The target was the UPF0102 protein Pmob_0702 from Petrotoga mobilis.

Target sequence: MNTKGKVYEDKAVSFFLNRDYRIIARNFSYRHGEIDIIALKNKILHLIEVKGGKETFGDPAFRVNSRKLKKIMKVGNYFIATHPKLEFDEIQIDVISVTNDGVINYYPAQRL

Starting minibinder: MKIGRLSKEEFFLLVEAFEEAGGGDFFDDMSSDAAKALLAVLKAKEKTSKNKKKKKIYARLVEIAEEFLEEEQ

Modelled complex:
Amino acid sequence: MNTKGKVYEDKAVSFFLNRDYRIIARNFSYRHGEIDIIALKNKILHLIEVKGGKETFGDPAFRVNSRKLKKIMKVGNYFIATHPKLEFDEIQIDVISVTNDGVINYYPAQRL
Amino acid sequence: MKIGRLSKEEFFLLVEAFEEAGGGDFFDDMSSDAAKALLAVLKAKEKTSKNKKKKKIYARLVEIAEEFLEEEQ
């Protein structure tokens, strides 16, 4: 992860910690990809993609394309298989965006 | 209802369908649209599943995959 990506990720972690999420892992990698943040709250395991950049409106960050989804799913499955004592009931894939100005938008995986 | 919040069983069945649709677990990139391939696999599993619980899960996963296709437009 480059220096700019680390800054965005650090801000994202702070956002979740301030909201009582438990950070389980950061930059969890398995041969098919990586998950930027894995967090737990209320028995829900969150697989979180962090997006950083200069976007200020019309942010596409709430979208995970099919290729990225496959990578997150495979890495997430490996994570779950290697952490059998972790207690949770549901899994959710989320996106959080962080602009260069530090504006944070959180996009939980819901579309209604 | 939140799209993408999955029970453990739903998550596992979705991963299984992705592996079937992708053809190989070792590629970082797919040469084809993974969402379209996944949707085809999920629809086939929904149609052929004899387990009522799994059939309902596949139907939900089809809806999720269709929404991802719309978001990729």

Every structure and outcome here came from computational prediction, with nothing measured at the bench.

The first variant put alanine in place of the binder's Ile3, and predicted binding was essentially unchanged. This loop residue lost its contact with the target's Arg111, and binder Glu71 lost its salt bridge to the same arginine. New contacts elsewhere may have compensated. The starting design remained the current lead.

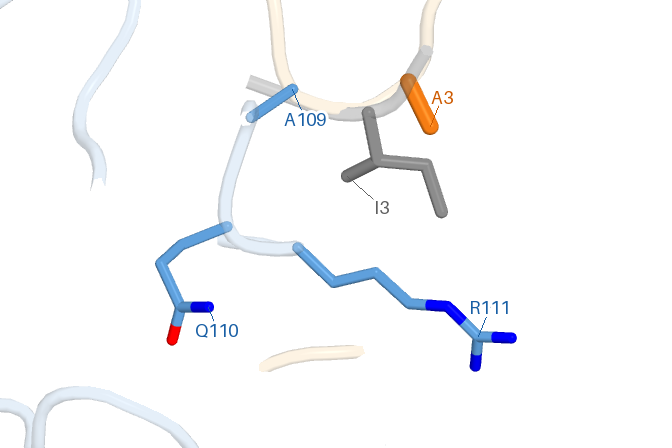
Alanine (orange) in place of Ile3 (gray), with target Ala109, Gln110 and Arg111 in blue. The close-ups each come from a single predicted structure, whose polar contacts are dashed; the description keeps to bonds found in a majority of the models.

Glutamate in place of Asp28 ranked about the same and was not kept. The loop aspartate had only grazed target Arg67, and the longer glutamate found no steady partner.

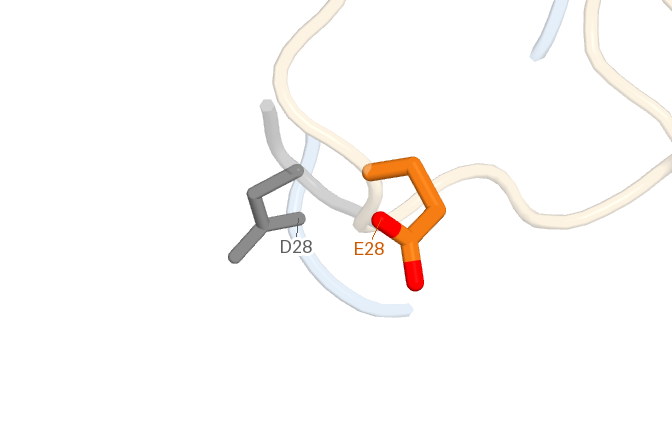
Glutamate in place of Asp28, with the old binder overlaid and no target residue close enough to draw.

With glutamine in place of Glu71, the modelled interface improved slightly. This third-helix position traded its salt bridge with target Arg111 for a hydrogen bond to the backbone of target Leu112. An amide can donate hydrogen bonds where a carboxylate cannot, which may explain the new partner. This became the current lead.

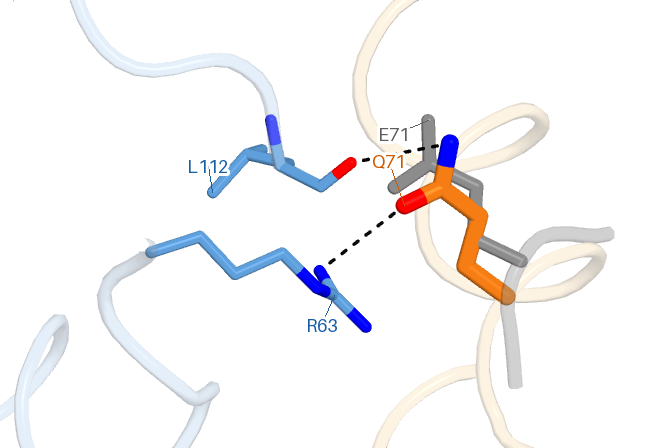
Glutamine in place of Glu71 near target Arg63 and Leu112, with the old binder overlaid.

Leucine in place of both Phe18 and Phe68, with glutamate in place of Gln71, left the ranking level and the lead unchanged. In the first helix, Leu18 held target Lys70 and Met73 but lost Leu69, which binder Leu68 picked up, possibly compensating. The restored glutamate formed a salt bridge with target Arg63.

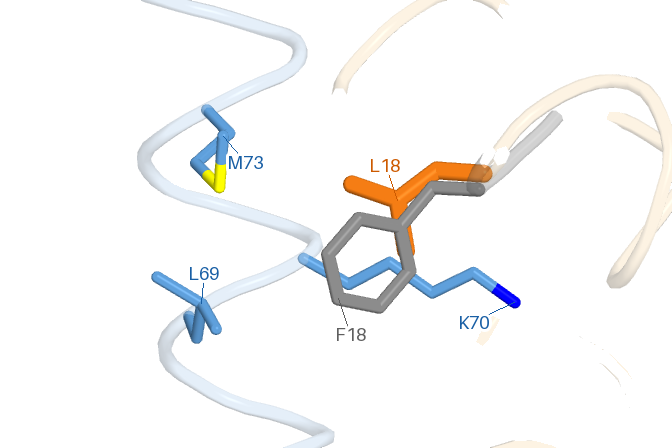
Leucine in place of Phe18, beside target Leu69, Lys70 and Met73.

A variant with proline in place of Lys2, alanine in place of Val15 and leucine in place of Gly24 ranked worse and was dropped. Proline gave up target Arg111, the short alanine kept target Met73 but lost Asn77, and leucine made no lasting contact. The binder shifted, and its Phe11 left target Ile80, suggesting poorer seating of the first helix.

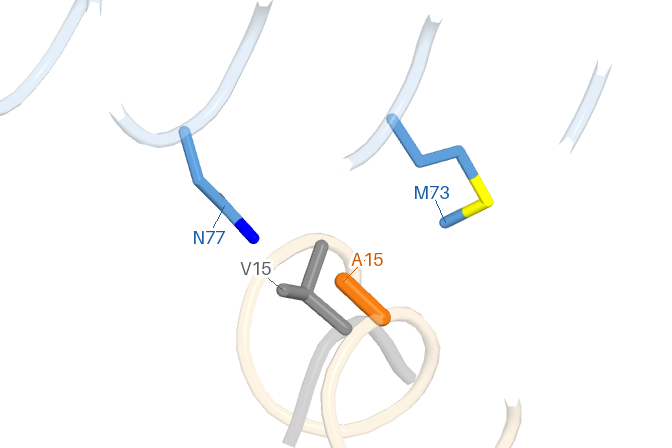
Alanine in place of Val15, with target Met73 and Asn77.

Glutamate in place of Ile3, tryptophan in place of Asp25 and methionine in place of Gln71 made the design less likely to bind, by the model. Tryptophan gained contacts with target Lys70, Met73 and Lys74, but glutamate found no partner and methionine lost the hydrogen bond to target Leu112. The pose moved, and the added packing apparently did not cover the losses.

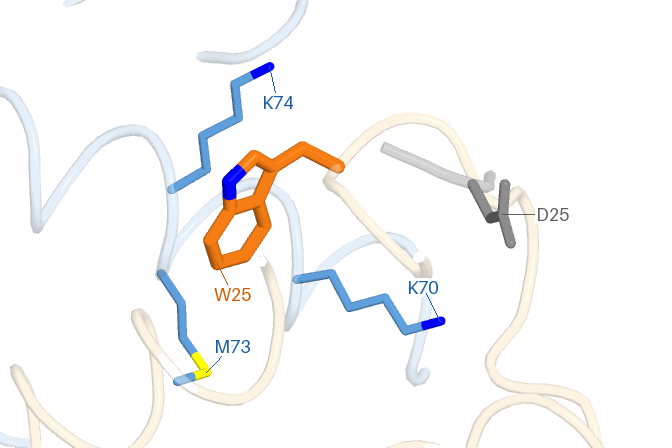
Tryptophan in place of Asp25 by target Lys70, Met73 and Lys74, with the old binder overlaid.

Proline in place of Lys2, phenylalanine in place of Leu6 and lysine in place of Glu66 gave stronger predicted binding, and all three were carried forward. Proline lost the contact with target Arg111, Phe6 preserved the strand's backbone hydrogen bond to target Ile91, and Lys66 had no steady target contact. Those contacts did not explain the gain. A new backbone bond between binder Gly4 and target Ile93 may have helped by extending the strand pairing, but no single substitution could be credited.

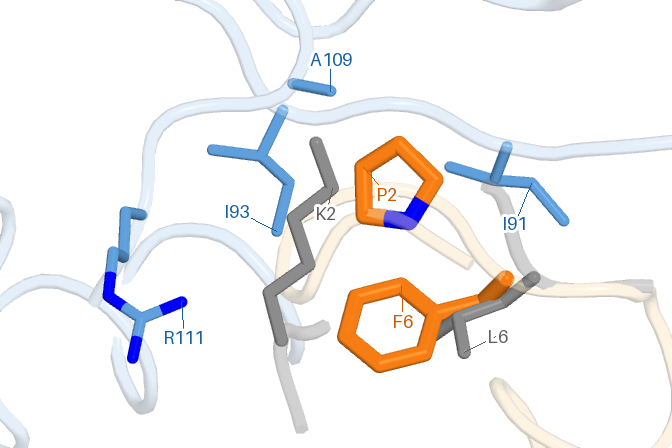
Phenylalanine in place of Leu6 and proline in place of Lys2, with target Ile91, Ile93, Ala109 and Arg111.

With aspartate in place of Arg5 and methionine in place of Phe18, the modelled interface deteriorated. Arginine had rested against target Glu90 and hydrogen-bonded to Gln92, while the phenyl ring had covered target Leu69, Lys70 and Met73. Both replacements made only glancing contacts in a shifted pose. A short acid probably suited the neighborhood of Glu90 poorly, though its effect was not isolated.

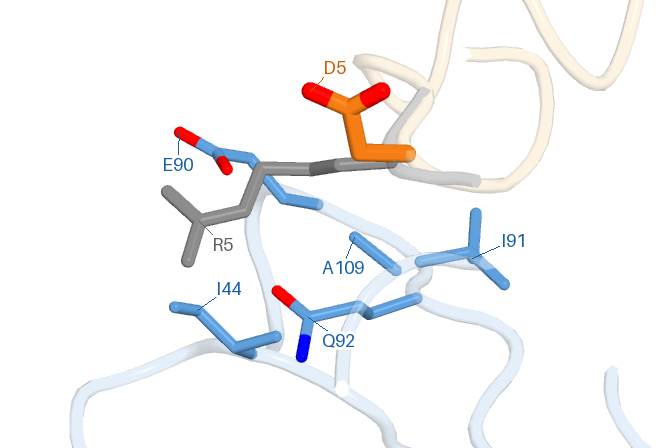
Aspartate in place of Arg5, with target Ile44, Glu90, Ile91, Gln92 and Ala109.

Lysine in place of Ile3 together with isoleucine in place of Phe18 ranked worse. In the current lead, Ile3 lay against target Arg111 and Leu112, and lysine brought a potentially repulsive positive charge near that arginine. Of the ring's former partners, Ile18 kept only target Met73. The binder moved and lost its backbone bond to target Ile93.

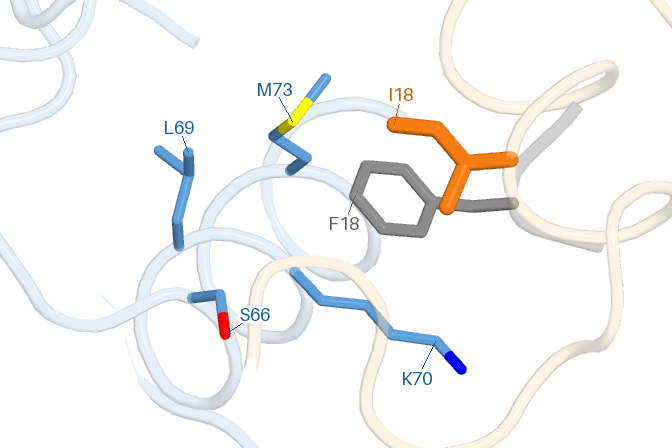
Isoleucine in place of Phe18, with target Ser66, Leu69, Lys70 and Met73.

Glycine in place of Met1, methionine in place of Phe18 and leucine in place of Phe68 weakened predicted binding. Met1 had little contact to lose, but Met18 no longer reached target Leu69. Binder Phe68 had by now spread across target Asn65, Ser66, Leu69 and Leu112, whereas leucine merely brushed Leu112. Removing both rings probably left this patch poorly covered.

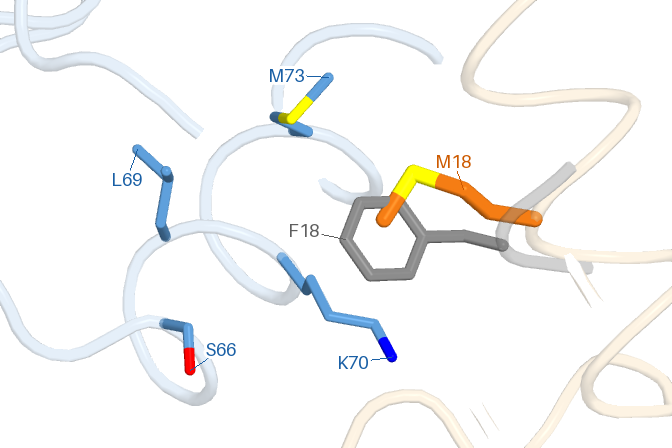
Methionine in place of Phe18, with target Ser66, Leu69, Lys70 and Met73.

Next came tyrosine in place of Ile3, glutamate in place of Phe6 and leucine in place of Val15, which ranked far worse. Tyrosine kept target Arg111 but lost Leu112, glutamate retained the backbone bond to target Ile91, and leucine added target Lys74. The pose shifted, breaking the bond to target Ile93 and separating binder Phe18 from target Leu69. Putting a charge at the formerly hydrophobic position 6 may have been costly, but the contacts did not explain the size of the drop.

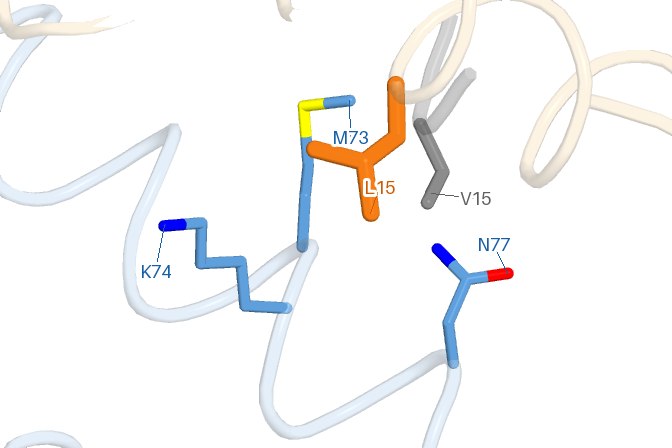
Leucine in place of Val15, with target Met73, Lys74 and Asn77.

Tryptophan in place of Phe12, phenylalanine in place of Ile64 and valine in place of Phe68 made no real difference to predicted binding, so the lead stood. Tryptophan lost target Ile80, and valine held only target Ser66. However, the new Phe64 reached target Leu69, suggesting that a ring one helical turn away could stand in for Phe68.

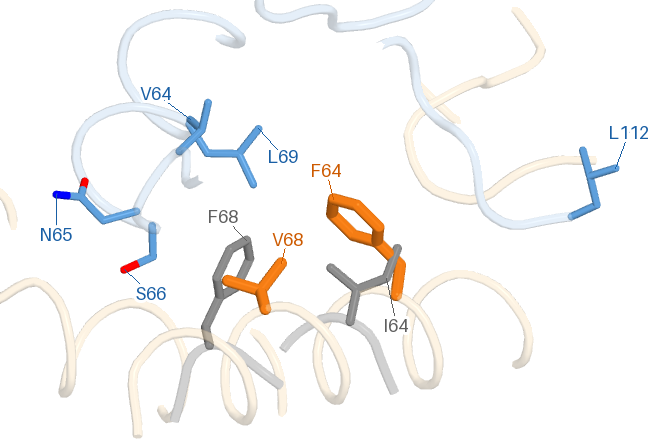
Valine in place of Phe68 and phenylalanine in place of Ile64, with target Val64, Asn65, Ser66, Leu69 and Leu112.

Leucine in place of Gly4, alanine in place of Val15 and isoleucine in place of Ala35 ranked about level with the current lead and were not adopted. Leu4 kept the backbone bond to target Ile93 without adding packing. Alanine lost target Asn77, while Ile35, in the second helix, settled against target Ser66. Gains and losses may have cancelled.

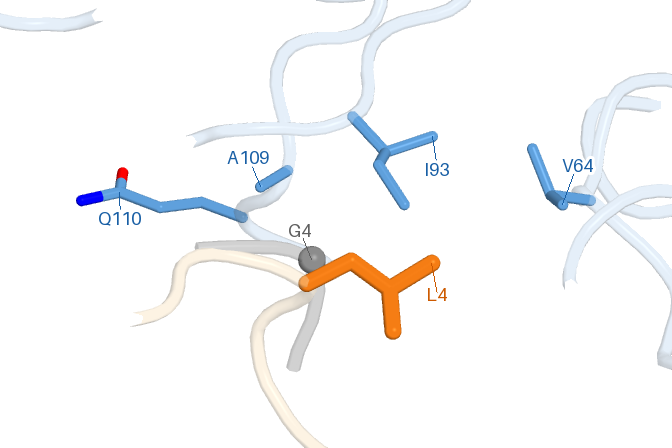
Leucine in place of Gly4, with target Val64, Ile93, Ala109 and Gln110.

A variant carrying isoleucine in place of Phe6 and leucine in place of Phe68 was less likely to bind, by the model. The backbone bond to target Ile91 survived, but Leu68 touched only target Leu69, giving up Asn65, Ser66 and Leu112. Leucine had been tolerated here in an earlier combination, perhaps because the ring then had less contact to lose. The substitution at position 6 could also have contributed.

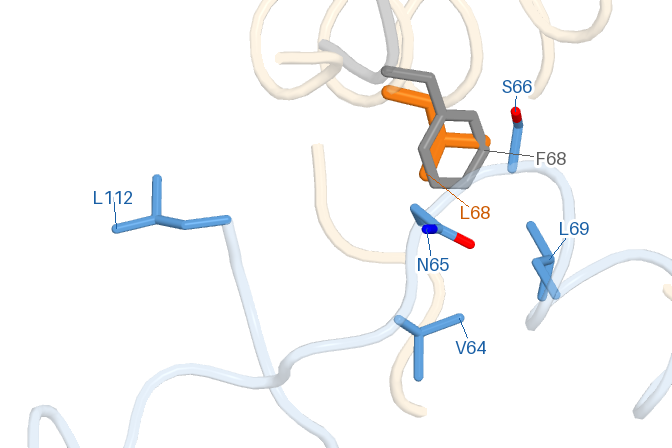
Leucine in place of Phe68, with target Val64, Asn65, Ser66, Leu69 and Leu112.

With tryptophan in place of Lys8 and tyrosine in place of Gln71, predicted binding was weaker. Tryptophan kept a hydrogen bond to the backbone of target Phe88 and added contacts with target Ile80, Asp89 and Ile91. Tyrosine stayed against target Arg63 but lost the bond to Leu112, and binder Glu67 lost its salt bridge to target Arg111. These polar losses may have outweighed the extra packing.

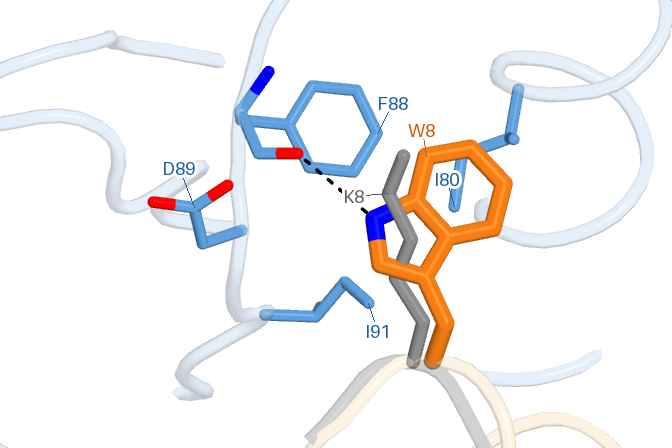
Tryptophan in place of Lys8, with target Ile80, Phe88, Asp89 and Ile91.

Tyrosine went in place of Asp29 and asparagine in place of Glu72, and the modelled interface deteriorated. Asp29 had only skimmed target Arg67, and tyrosine found no steady partner. Glu72 had made hydrogen bonds with target Ser66, including its backbone, which the shorter asparagine probably could not reach. The backbone bond to target Ile93 also disappeared.

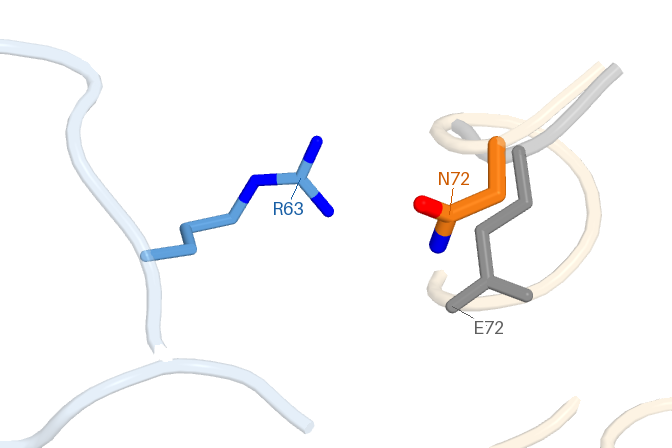
Asparagine in place of Glu72 near target Arg63, with the old binder overlaid.

Alanine in place of Ile3 with leucine in place of Gly4 ranked better and became the current lead. Ala3 still touched target Arg111, though no longer Leu112. Leu4 made backbone hydrogen bonds to target Ile93 and Ala109 and nestled against both, as well as Gln110. Neither substitution had brought a gain in its earlier setting, so the smaller neighbor may have allowed leucine to settle in.

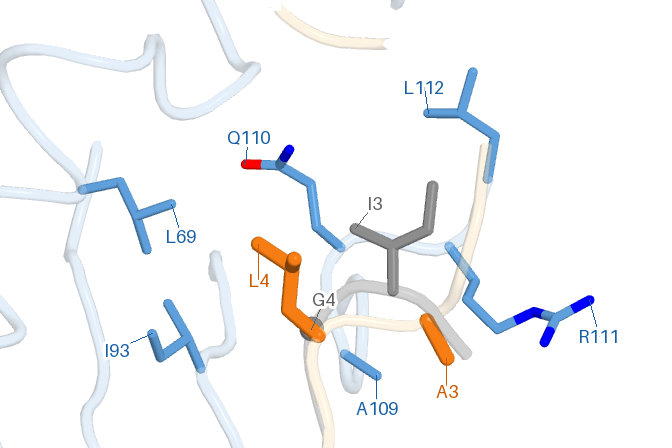
Leucine in place of Gly4 and alanine in place of Ile3, with target Leu69, Ile93, Ala109, Gln110, Arg111 and Leu112.

That variant was the best overall, ranking far better than the start with a confidently predicted interface. It carried Pro2, Ala3, Leu4, Phe6, Lys66 and Gln71.

Final sequence: MPALRFSKEEFFLLVEAFEEAGGGDFFDDMSSDAAKALLAVLKAKEKTSKNKKKKKIYARLVEIAKEFLEQEQ

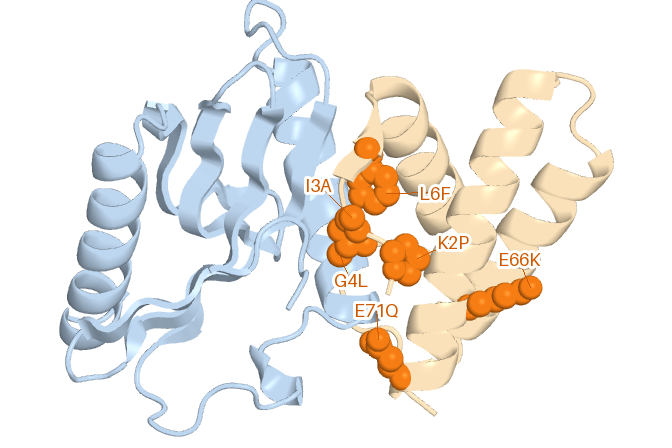
The final complex, with the target pale blue, the binder pale orange and side chains that differ from the start as orange spheres.

The predictions favored a binder that paired its backbone at positions 4 and 6 with target Ile93, Ala109 and Ile91. The preferred side chains along that stretch were a small residue at 3 combined with leucine at 4, arginine at 5 beside target Glu90, and a hydrophobic residue at 6. Binder Phe11, Phe12, Leu14, Val15 and Phe18 supplied a nonpolar face for the target helix from Leu69 to Ile80, although Phe11 and Leu14 were never varied. In the binder's third helix, the model favored an aromatic ring over target Leu69, glutamine at 71 by a slight margin, and glutamate at 72 within reach of target Ser66.

Variants fared worse with acids at binder positions 5 or 6, charges at 3, methionine or isoleucine at 18, or tryptophan at 8 or 25, even when they gained contacts. All of those came alongside other substitutions, so the predictions counted against the combinations more firmly than against any one residue.